Side-chain choices for a minibinder against MORN repeat-containing protein 5

The starting design is a helical minibinder of 75 residues that rests its second and third helices against MORN repeat-containing protein 5 from Emiliania huxleyi.

Starting design: MAEVIRRFRRLVRRMRGLERQGAPGTPTDAAEFRRSVLHFRALFREGANPEALRIILDIMQETADEAEELVRAAQ

Target, possibly one domain of the full protein: GERNEAGEAEGRGVCRYPDGAVYDGEWKADKKEGRGVYRFADGVVDSCFYKQSAPVGEGVRWLADGQRAWRLRNWHRVEEISLEEARQTAERLGLPLPSPLPGA

Structure prediction before any mutation:
């Protein structure tokens, strides 16, 4: 991915973790920053904002079955929402949609 | 930071103990806890501050609390 003058991750980038999870999103100084998609190894996918690698604010979680989703706030599950509402929520917040969606 | 790591280890041990007492909560609870453990390790490796790590620990605790309630209810 992109790097700053100190050789740290900066800008858009992809990180694959040893457990199989993948983060695809924005970075600043080797920390997740801005918008990103975090795909867990079990197929669950989160789209949310990050600050200093911490997921913050509103976000959306798609469950691995591809049929259920949750609204998130600071990574806590707030309420189960439909797939349509999940898409609309991500669009309203300017968050990227996962591609492919879970279950696809 | 020492307190955060100590709490992390305590929560992992607690969940393992609940699993040995019976089926922990729903399969969703076990999966949520596992995802939180992996996420904690990722954040720690990236140098996240204690406040960010505490968010994950709170979720781990909530998941363990839920699992414990289900184990007790099954008795």
């Amino acid at each position: 991915g992109e790097r700053n003058e100190a050789g740290e991750a900066e800008g858009r980038g992809v990180c694959r973790y040893p457990d199989g999870a993948v983060y695809d999103g924005e970075w600043k100084a080797d920390k997740k920053e801005g918008r990103g998609v975090y795909r867990f190894a079990d197929g669950v996918v989160d789209s949310c904002f990050y600050k200093q690698s911490a997921p913050v604010g509103e976000g959306v979680r798609w469950l691995a079955d591809g049929q259920r989703a949750w609204r998130l706030r600071n990574w806590h599950r707030v309420e189960e929402i439909s797939l349509e509402e999940a898409r609309q929520t991500a669009e309203r917040l300017g968050l990227p949609l996962p591609s492919p969606l879970p279950g696809a | 930071m020492a307190e955060v790591i100590r709490r992390f280890r305590r929560l992992v041990r607690r969940m393992r103990g609940l699993e040995r007492q019976g089926a922990p909560g729903t399969p969703t609870d076990a999966a949520e806890f596992r995802r939180s453990v992996l996420h904690f390790r990722a954040l720690f490796r990236e140098g996240a501050n204690p406040e960010a790590l505490r968010i994950i620990l709170d979720i781990m605790q909530e998941t363990a609390d839920e699992a414990e309630e289900l184990v007790r209810a099954a008795q």

Helix 2 supplies most of the contacts. Its middle lies against the target's aromatic Tyr17, Tyr38 and Trp75, while on either side binder Glu32, Arg35 and Glu46 form salt bridges with target Arg61, Asp42 and Lys32, respectively. Helix 3 runs past target Ala54, Trp75 and His76.

All structures and effects on binding described here are computed, and none is measured. Each step mutates the working design, meaning the highest-ranked design so far, and is compared with it.

Step 1. Problem: Binder Glu46 hydrogen-bonds to target Tyr17 and Ser53, lies against Trp27 and pairs with Lys32. Binder Ala48, in a loop, grazes target Gln52 and Ser53. How does p.Glu46Trp/p.Ala48Thr fare? Solution: It ranks lower and is dropped. The variant cannot be placed reliably on the target. A bulky indole may crowd the glutamate's site, but the effects of the two mutations cannot be separated.

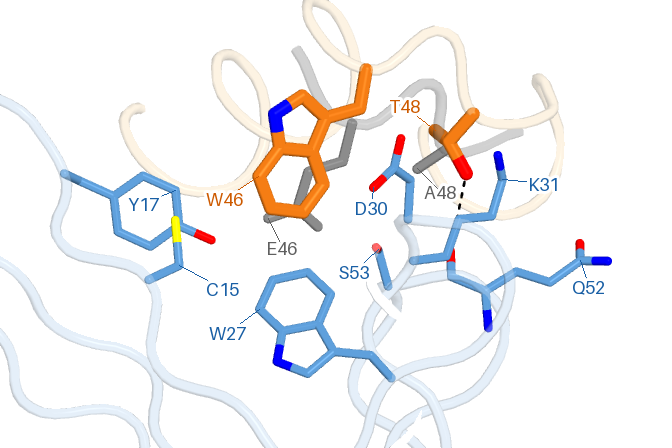
The p.Glu46Trp/p.Ala48Thr sites, with old side chains in gray, new ones in orange and target residues, including Tyr17, Trp27 and Ser53, in blue. Throughout, dashed lines are the polar contacts of just the one model drawn; the text goes by what most predictions agree on, which may be fewer bonds.

Step 2. Problem: What happens when p.Glu46Ile puts a branched hydrocarbon in place of the binder's polar links to target Tyr17, Ser53 and Lys32? Solution: The rank is about the same, and the working design stays. Ile46 only brushes target Tyr17. Contacts shift elsewhere, with some lost and others gained, including a hydrogen bond from binder Asn49 to the backbone of target Gln52. The gains may compensate, or the glutamate's links may be worth little.

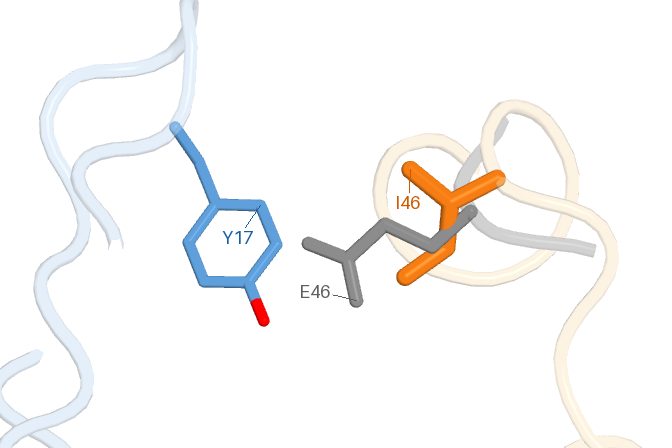
The p.Glu46Ile site beside target Tyr17, with the old binder laid onto the new pose.

Step 3. Problem: Binder Glu32 pairs with target Arg61 and rests against Arg77, while binder Ala52, on helix 3, touches target Ala54. What does p.Glu32Lys/p.Ala52Met do? Solution: The pair ranks lower, with no dependable model of the complex. Lysine could be repelled by the arginines, and methionine could be too long for its space. Either or both may be responsible.

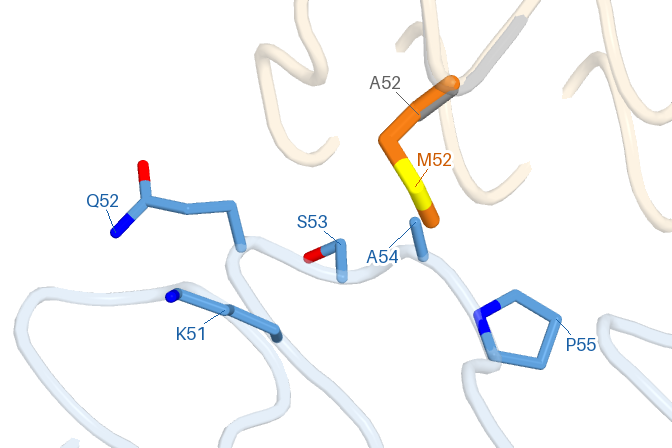
The p.Ala52Met site near target Gln52, Ala54 and Pro55, with the variant laid onto the earlier design's pose.

Step 4. Problem: The mutation p.Ala52Glu changes only the small binder residue that meets target Ala54. Where does it rank? Solution: Lower than the working design, and its position on the target is uncertain. A longer, charged side chain probably fits poorly against a small nonpolar neighbor, though size and charge are not tested separately.

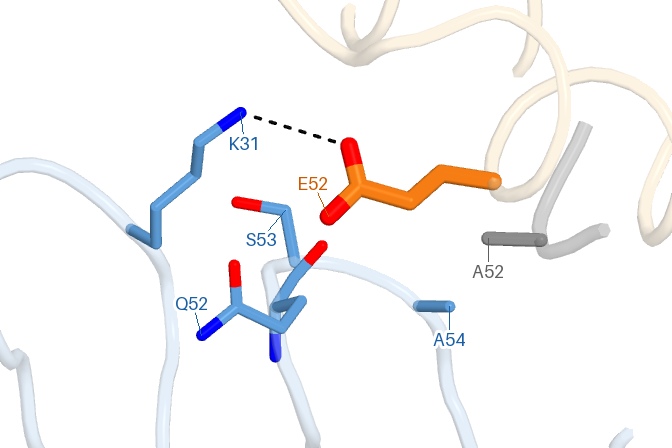
The p.Ala52Glu site with target Lys31, Gln52, Ser53 and Ala54.

Step 5. Problem: Binder His39, in the middle of helix 2, sits against target Tyr38, Pro55 and Trp75. How does p.His39Leu compare? Solution: It ranks about level and is not kept. Leu39 still touches target Tyr38 and Trp75, though no longer Pro55. This suggests that the aromatic patch does not require histidine's polar ring.

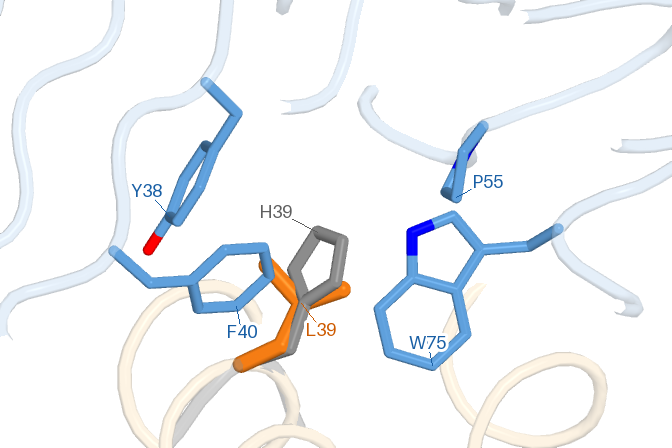
The p.His39Leu site among target Tyr38, Phe40, Pro55 and Trp75.

Step 6. Problem: On helix 3, binder Ile59 leans on target Trp75 and His76. What comes of removing one carbon with p.Ile59Val? Solution: The variant ranks higher and becomes the working design. Val59 keeps both partners, while binder His39 loses touch with target Pro55. The contacts do not explain the gain, although a smaller side chain may let the helix settle more comfortably.

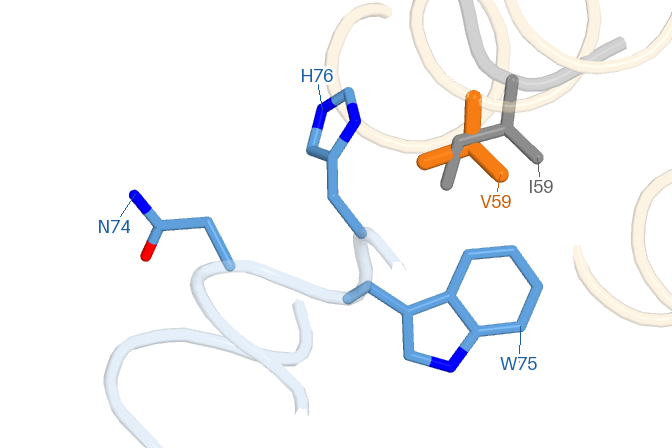
The p.Ile59Val site beside target Asn74, Trp75 and His76.

Step 7. Problem: Binder Glu46 still hydrogen-bonds to target Tyr17 and Ser53 and pairs with Lys32. What follows from p.Glu46Gln, which keeps the shape and removes the charge? Solution: This one ranks lower. Gln46 rests against target Tyr17 without those polar links. Their loss may matter in this version of the binder, but it is an incomplete explanation, since isoleucine gives them up at no clear cost in step 2.

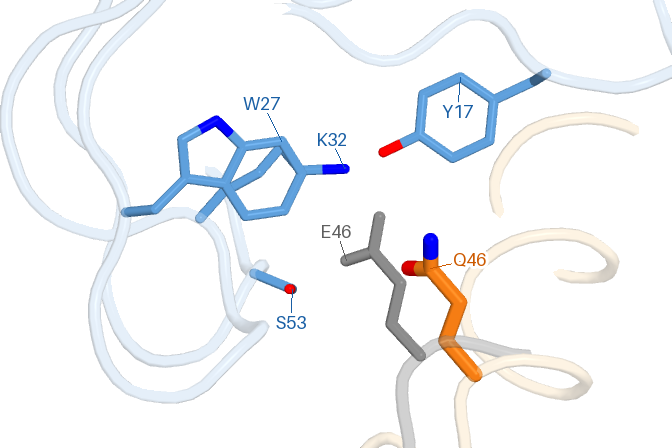
The p.Glu46Gln site with target Tyr17, Trp27, Lys32 and Ser53.

Step 8. Problem: On helix 2, binder Ser36 touches target Trp75, and binder Arg45 touches target Pro18. How does p.Ser36Thr/p.Arg45Lys rank? Solution: It ranks lower, although both mutations are conservative. Thr36 stays against target Trp75, while Lys45 finds no lasting partner. The cost could lie in the lost proline contact or in threonine's branching, which tends to suit helices poorly.

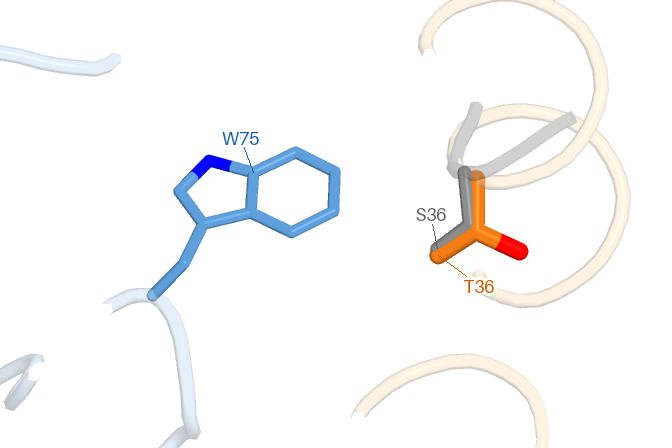
The p.Ser36Thr site next to target Trp75.

Step 9. Problem: Binder His39 now contacts target Tyr38 and Trp75, and binder Glu62, on helix 3, hydrogen-bonds to target His76. What is the effect of p.His39Met/p.Glu62Ser? Solution: The variant ranks far higher, and both mutations join Val59 in the working design. Met39 reaches target Phe40 as well as Tyr38 and Trp75, while Ser62 hardly meets His76. Target Ala54 now touches binder Leu43 in place of Ala52. Flexible, nonpolar methionine plausibly molds itself to the aromatic rings, but neither mutation is tested alone, so the credit belongs to the pair.

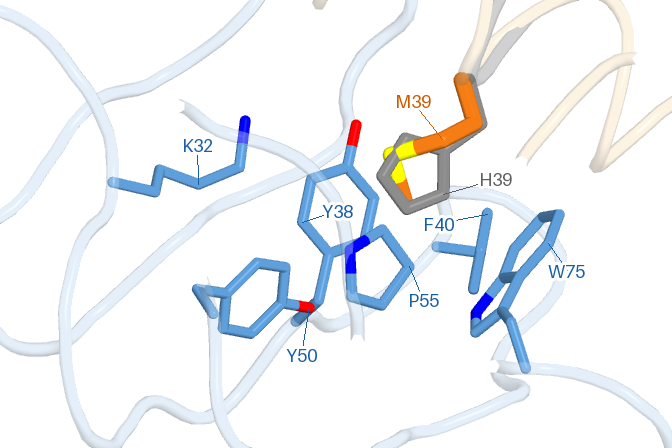
The p.His39Met site amid target Tyr38, Phe40, Tyr50, Pro55 and Trp75.

Step 10. Problem: Binder Glu32 now forms salt bridges with target Arg61 and Arg77, and binder Ala42 lies on target Tyr17. Where does p.Glu32Tyr/p.Ala42Leu land? Solution: Far lower in rank. Tyr32 touches target Arg77, but both bridges are gone. Leu42 meets target Tyr17 and Tyr38, while binder Leu38 leaves target Asp19 and binder Glu46 loses its packing against Tyr17. Lost charge pairing and crowding by leucine are both plausible causes.

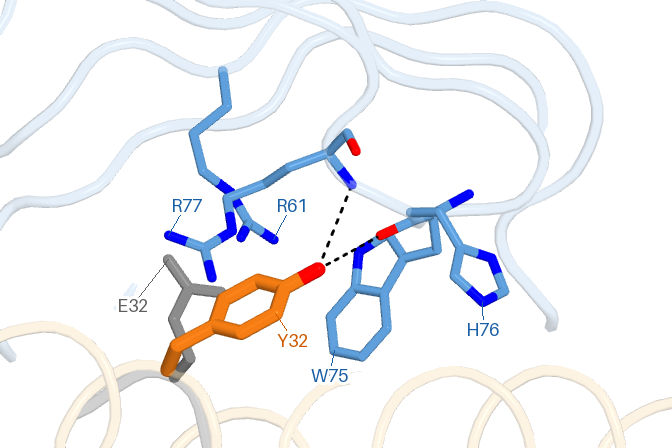
The p.Glu32Tyr site with target Arg61, Trp75, His76 and Arg77.

Step 11. Problem: Binder Arg35 lies across target Phe40 and Val44 and pairs with Asp42, close to the like-charged Arg61. Binder Met39 contacts target Tyr38, Phe40 and Trp75. What does p.Arg35Val/p.Met39Ile bring? Solution: It ranks far lower and yields no trustworthy placement. Both new side chains branch near the backbone and probably lack the reach of the old ones, and valine cannot form a salt bridge. The share due to each is unknown.

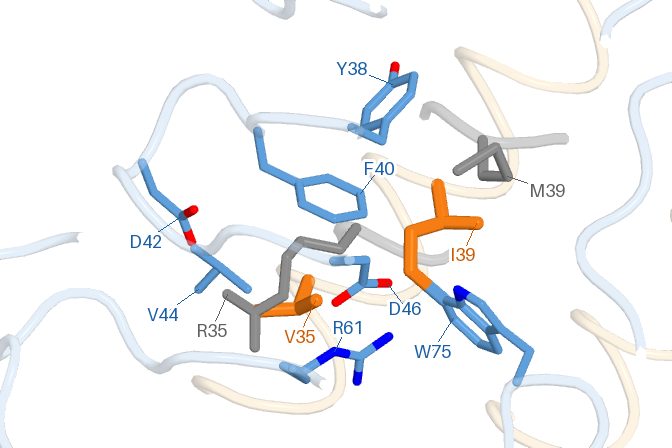
The p.Arg35Val/p.Met39Ile sites facing target Tyr38, Phe40, Asp42, Val44 and Trp75.

Step 12. Problem: Binder Glu46 retains its links to target Tyr17, Ser53 and Lys32. What happens when p.Glu46Lys reverses its charge? Solution: The rank hardly moves, and glutamate stays. Lys46 only skims target Cys15 and Lys31, while binder Met39 and Leu43 lose target Phe40 and Ala54, respectively. Lysine may turn toward solvent, and the glutamate's bonds may do little more than repay the cost of shedding water.

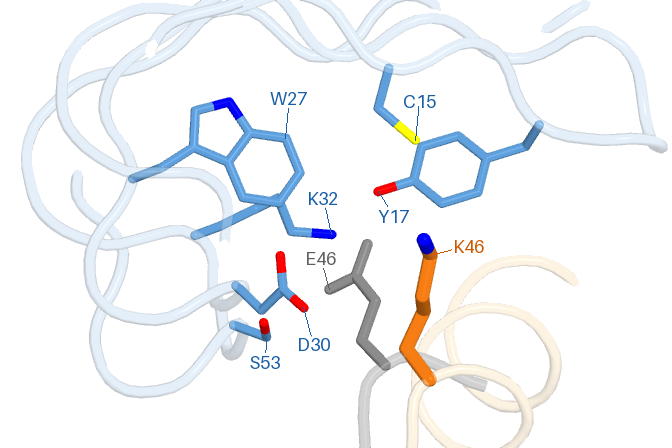
The p.Glu46Lys site near target Cys15, Tyr17, Lys32 and Ser53.

Step 13. Problem: Binder Leu38 rests on target Asp19, and binder Glu46 engages target Tyr17, Ser53 and Lys32. How does p.Leu38Phe/p.Glu46Lys fare? Solution: The combination ranks lower. Phe38 touches target Tyr17 as well as Asp19, Lys46 grazes target Lys31, and binder Leu43 again loses target Ala54. Because the lysine alone makes little difference, phenylalanine is the likely cause, at least in this pairing. Its rigid ring may fit awkwardly despite the added contact.

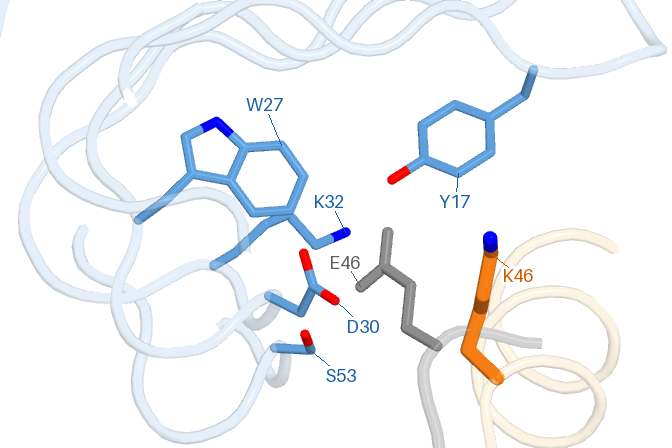
The p.Glu46Lys site with target Tyr17, Trp27, Asp30, Lys32 and Ser53.

Step 14. Problem: Binder Asp58, on helix 3, makes only glancing contact with target His76. What does the nonpolar replacement p.Asp58Leu do? Solution: The ranking is essentially unchanged, so the mutation is left behind. Leu58 has the same faint contact, which suggests that the position is too peripheral for hydrophobicity to help.

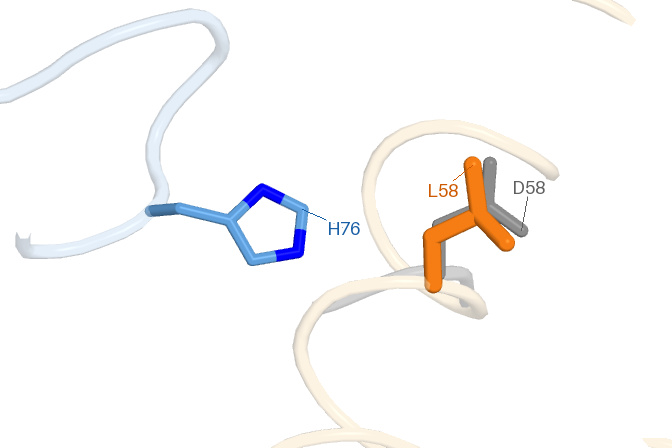
The p.Asp58Leu site beside target His76.

Step 15. Problem: Binder Arg35 covers target Phe40 and Val44 and forms its salt bridge with Asp42, near Arg61. How does p.Arg35Tyr compare? Solution: It ranks far lower. Tyr35 lies against target Phe40, Asp42 and Val44 and hydrogen-bonds to Asp42. Binder Arg34 picks up a salt bridge to that aspartate, while binder Met39 loses target Phe40. Arginine's combination of a flexible stem and a positive tip seems important here, and a neighboring charge apparently cannot substitute.

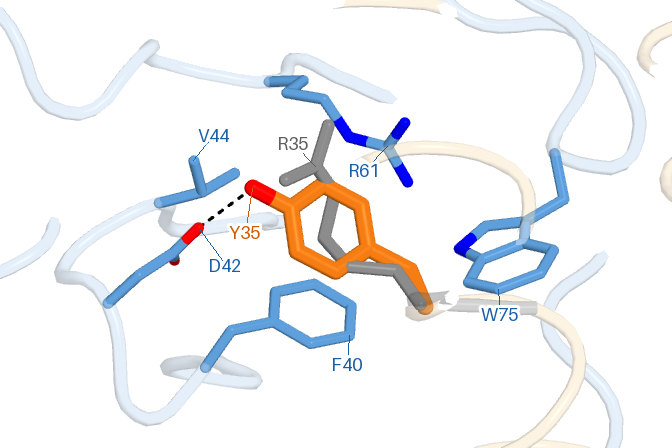
The p.Arg35Tyr site among target Phe40, Asp42, Val44 and Arg61.

Step 16. Problem: Binder Glu46 bonds to target Tyr17, Ser53 and Lys32. What does p.Glu46Gln do now that the working design carries Met39 and Ser62? Solution: It ranks about even and is not adopted. Gln46 both touches and hydrogen-bonds to target Tyr17, and binder Gly47 gains a backbone hydrogen bond with target Lys31. These bonds may account for the difference from step 7, where the same mutation sits in another background.

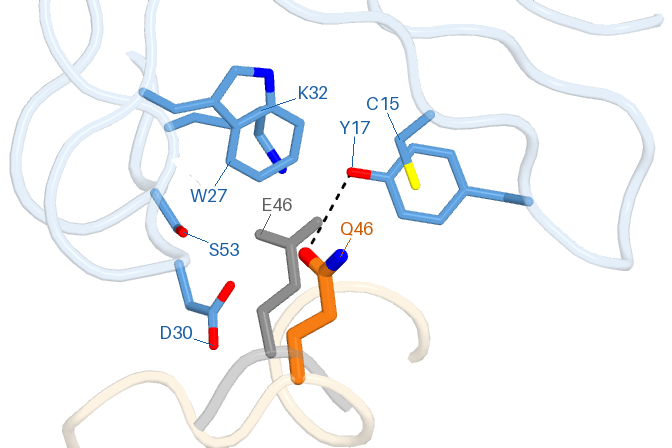
The p.Glu46Gln site near target Cys15, Tyr17, Lys32 and Ser53.

Step 17. Problem: Binder Leu43, on helix 2, lies against Ser53 and Ala54 in a target loop. What results from shortening it with p.Leu43Ala? Solution: The variant ranks higher and becomes the working design. Ala43 keeps only target Ser53, but binder Met39 gains target Tyr50 and Pro55, and binder Glu46 gains packing against Ser53. Binder Ile56 loses target Pro55 and Trp75. Removing bulk probably lets helix 2 seat more closely against the loop.

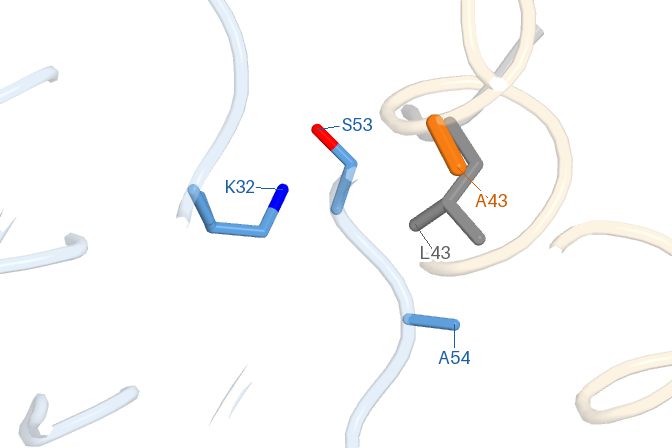
The p.Leu43Ala site with target Lys32, Ser53 and Ala54.

The best design overall carries p.His39Met/p.Leu43Ala/p.Ile59Val/p.Glu62Ser. It ranks far higher than the start, and its interface is predicted with confidence.

Final design: MAEVIRRFRRLVRRMRGLERQGAPGTPTDAAEFRRSVLMFRAAFREGANPEALRIILDVMQSTADEAEELVRAAQ

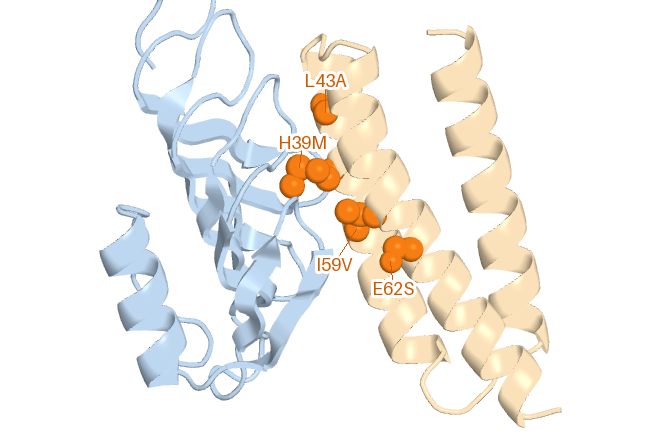
The whole final complex, with the target in pale blue, the binder in pale orange and side chains that differ from the start as orange spheres.

Against this target, the predictions favor a helix that combines flexible nonpolar packing with matched charges. At binder position 39, methionine lies among target Tyr38, Tyr50, Pro55 and Trp75, although its advantage is seen only together with Ser62. Position 35 favors arginine, which spans target Phe40 and Val44 and pairs with Asp42. Glutamate at position 32 complements target Arg61 and Arg77, though both replacements there are tested alongside another mutation.

Around this center, the predictions favor modest side chains on the binder: alanine at 43 against target Ser53, valine at 59 against target Trp75 and His76, and alanine over glutamate at 52. Paired mutations give weaker support for keeping binder Ser36, Leu38 and Ala42. Binder position 46 is fairly tolerant despite its polar bonds, with an outcome that can depend on background, and a leucine at 58 adds nothing evident.

The changes to avoid are those that give up the charge pairs at binder positions 32 and 35 or add bulk where the helices already lie close to the target. An added contact does not by itself mean stronger predicted binding, and a smaller side chain can serve better when it lets its neighbors fit.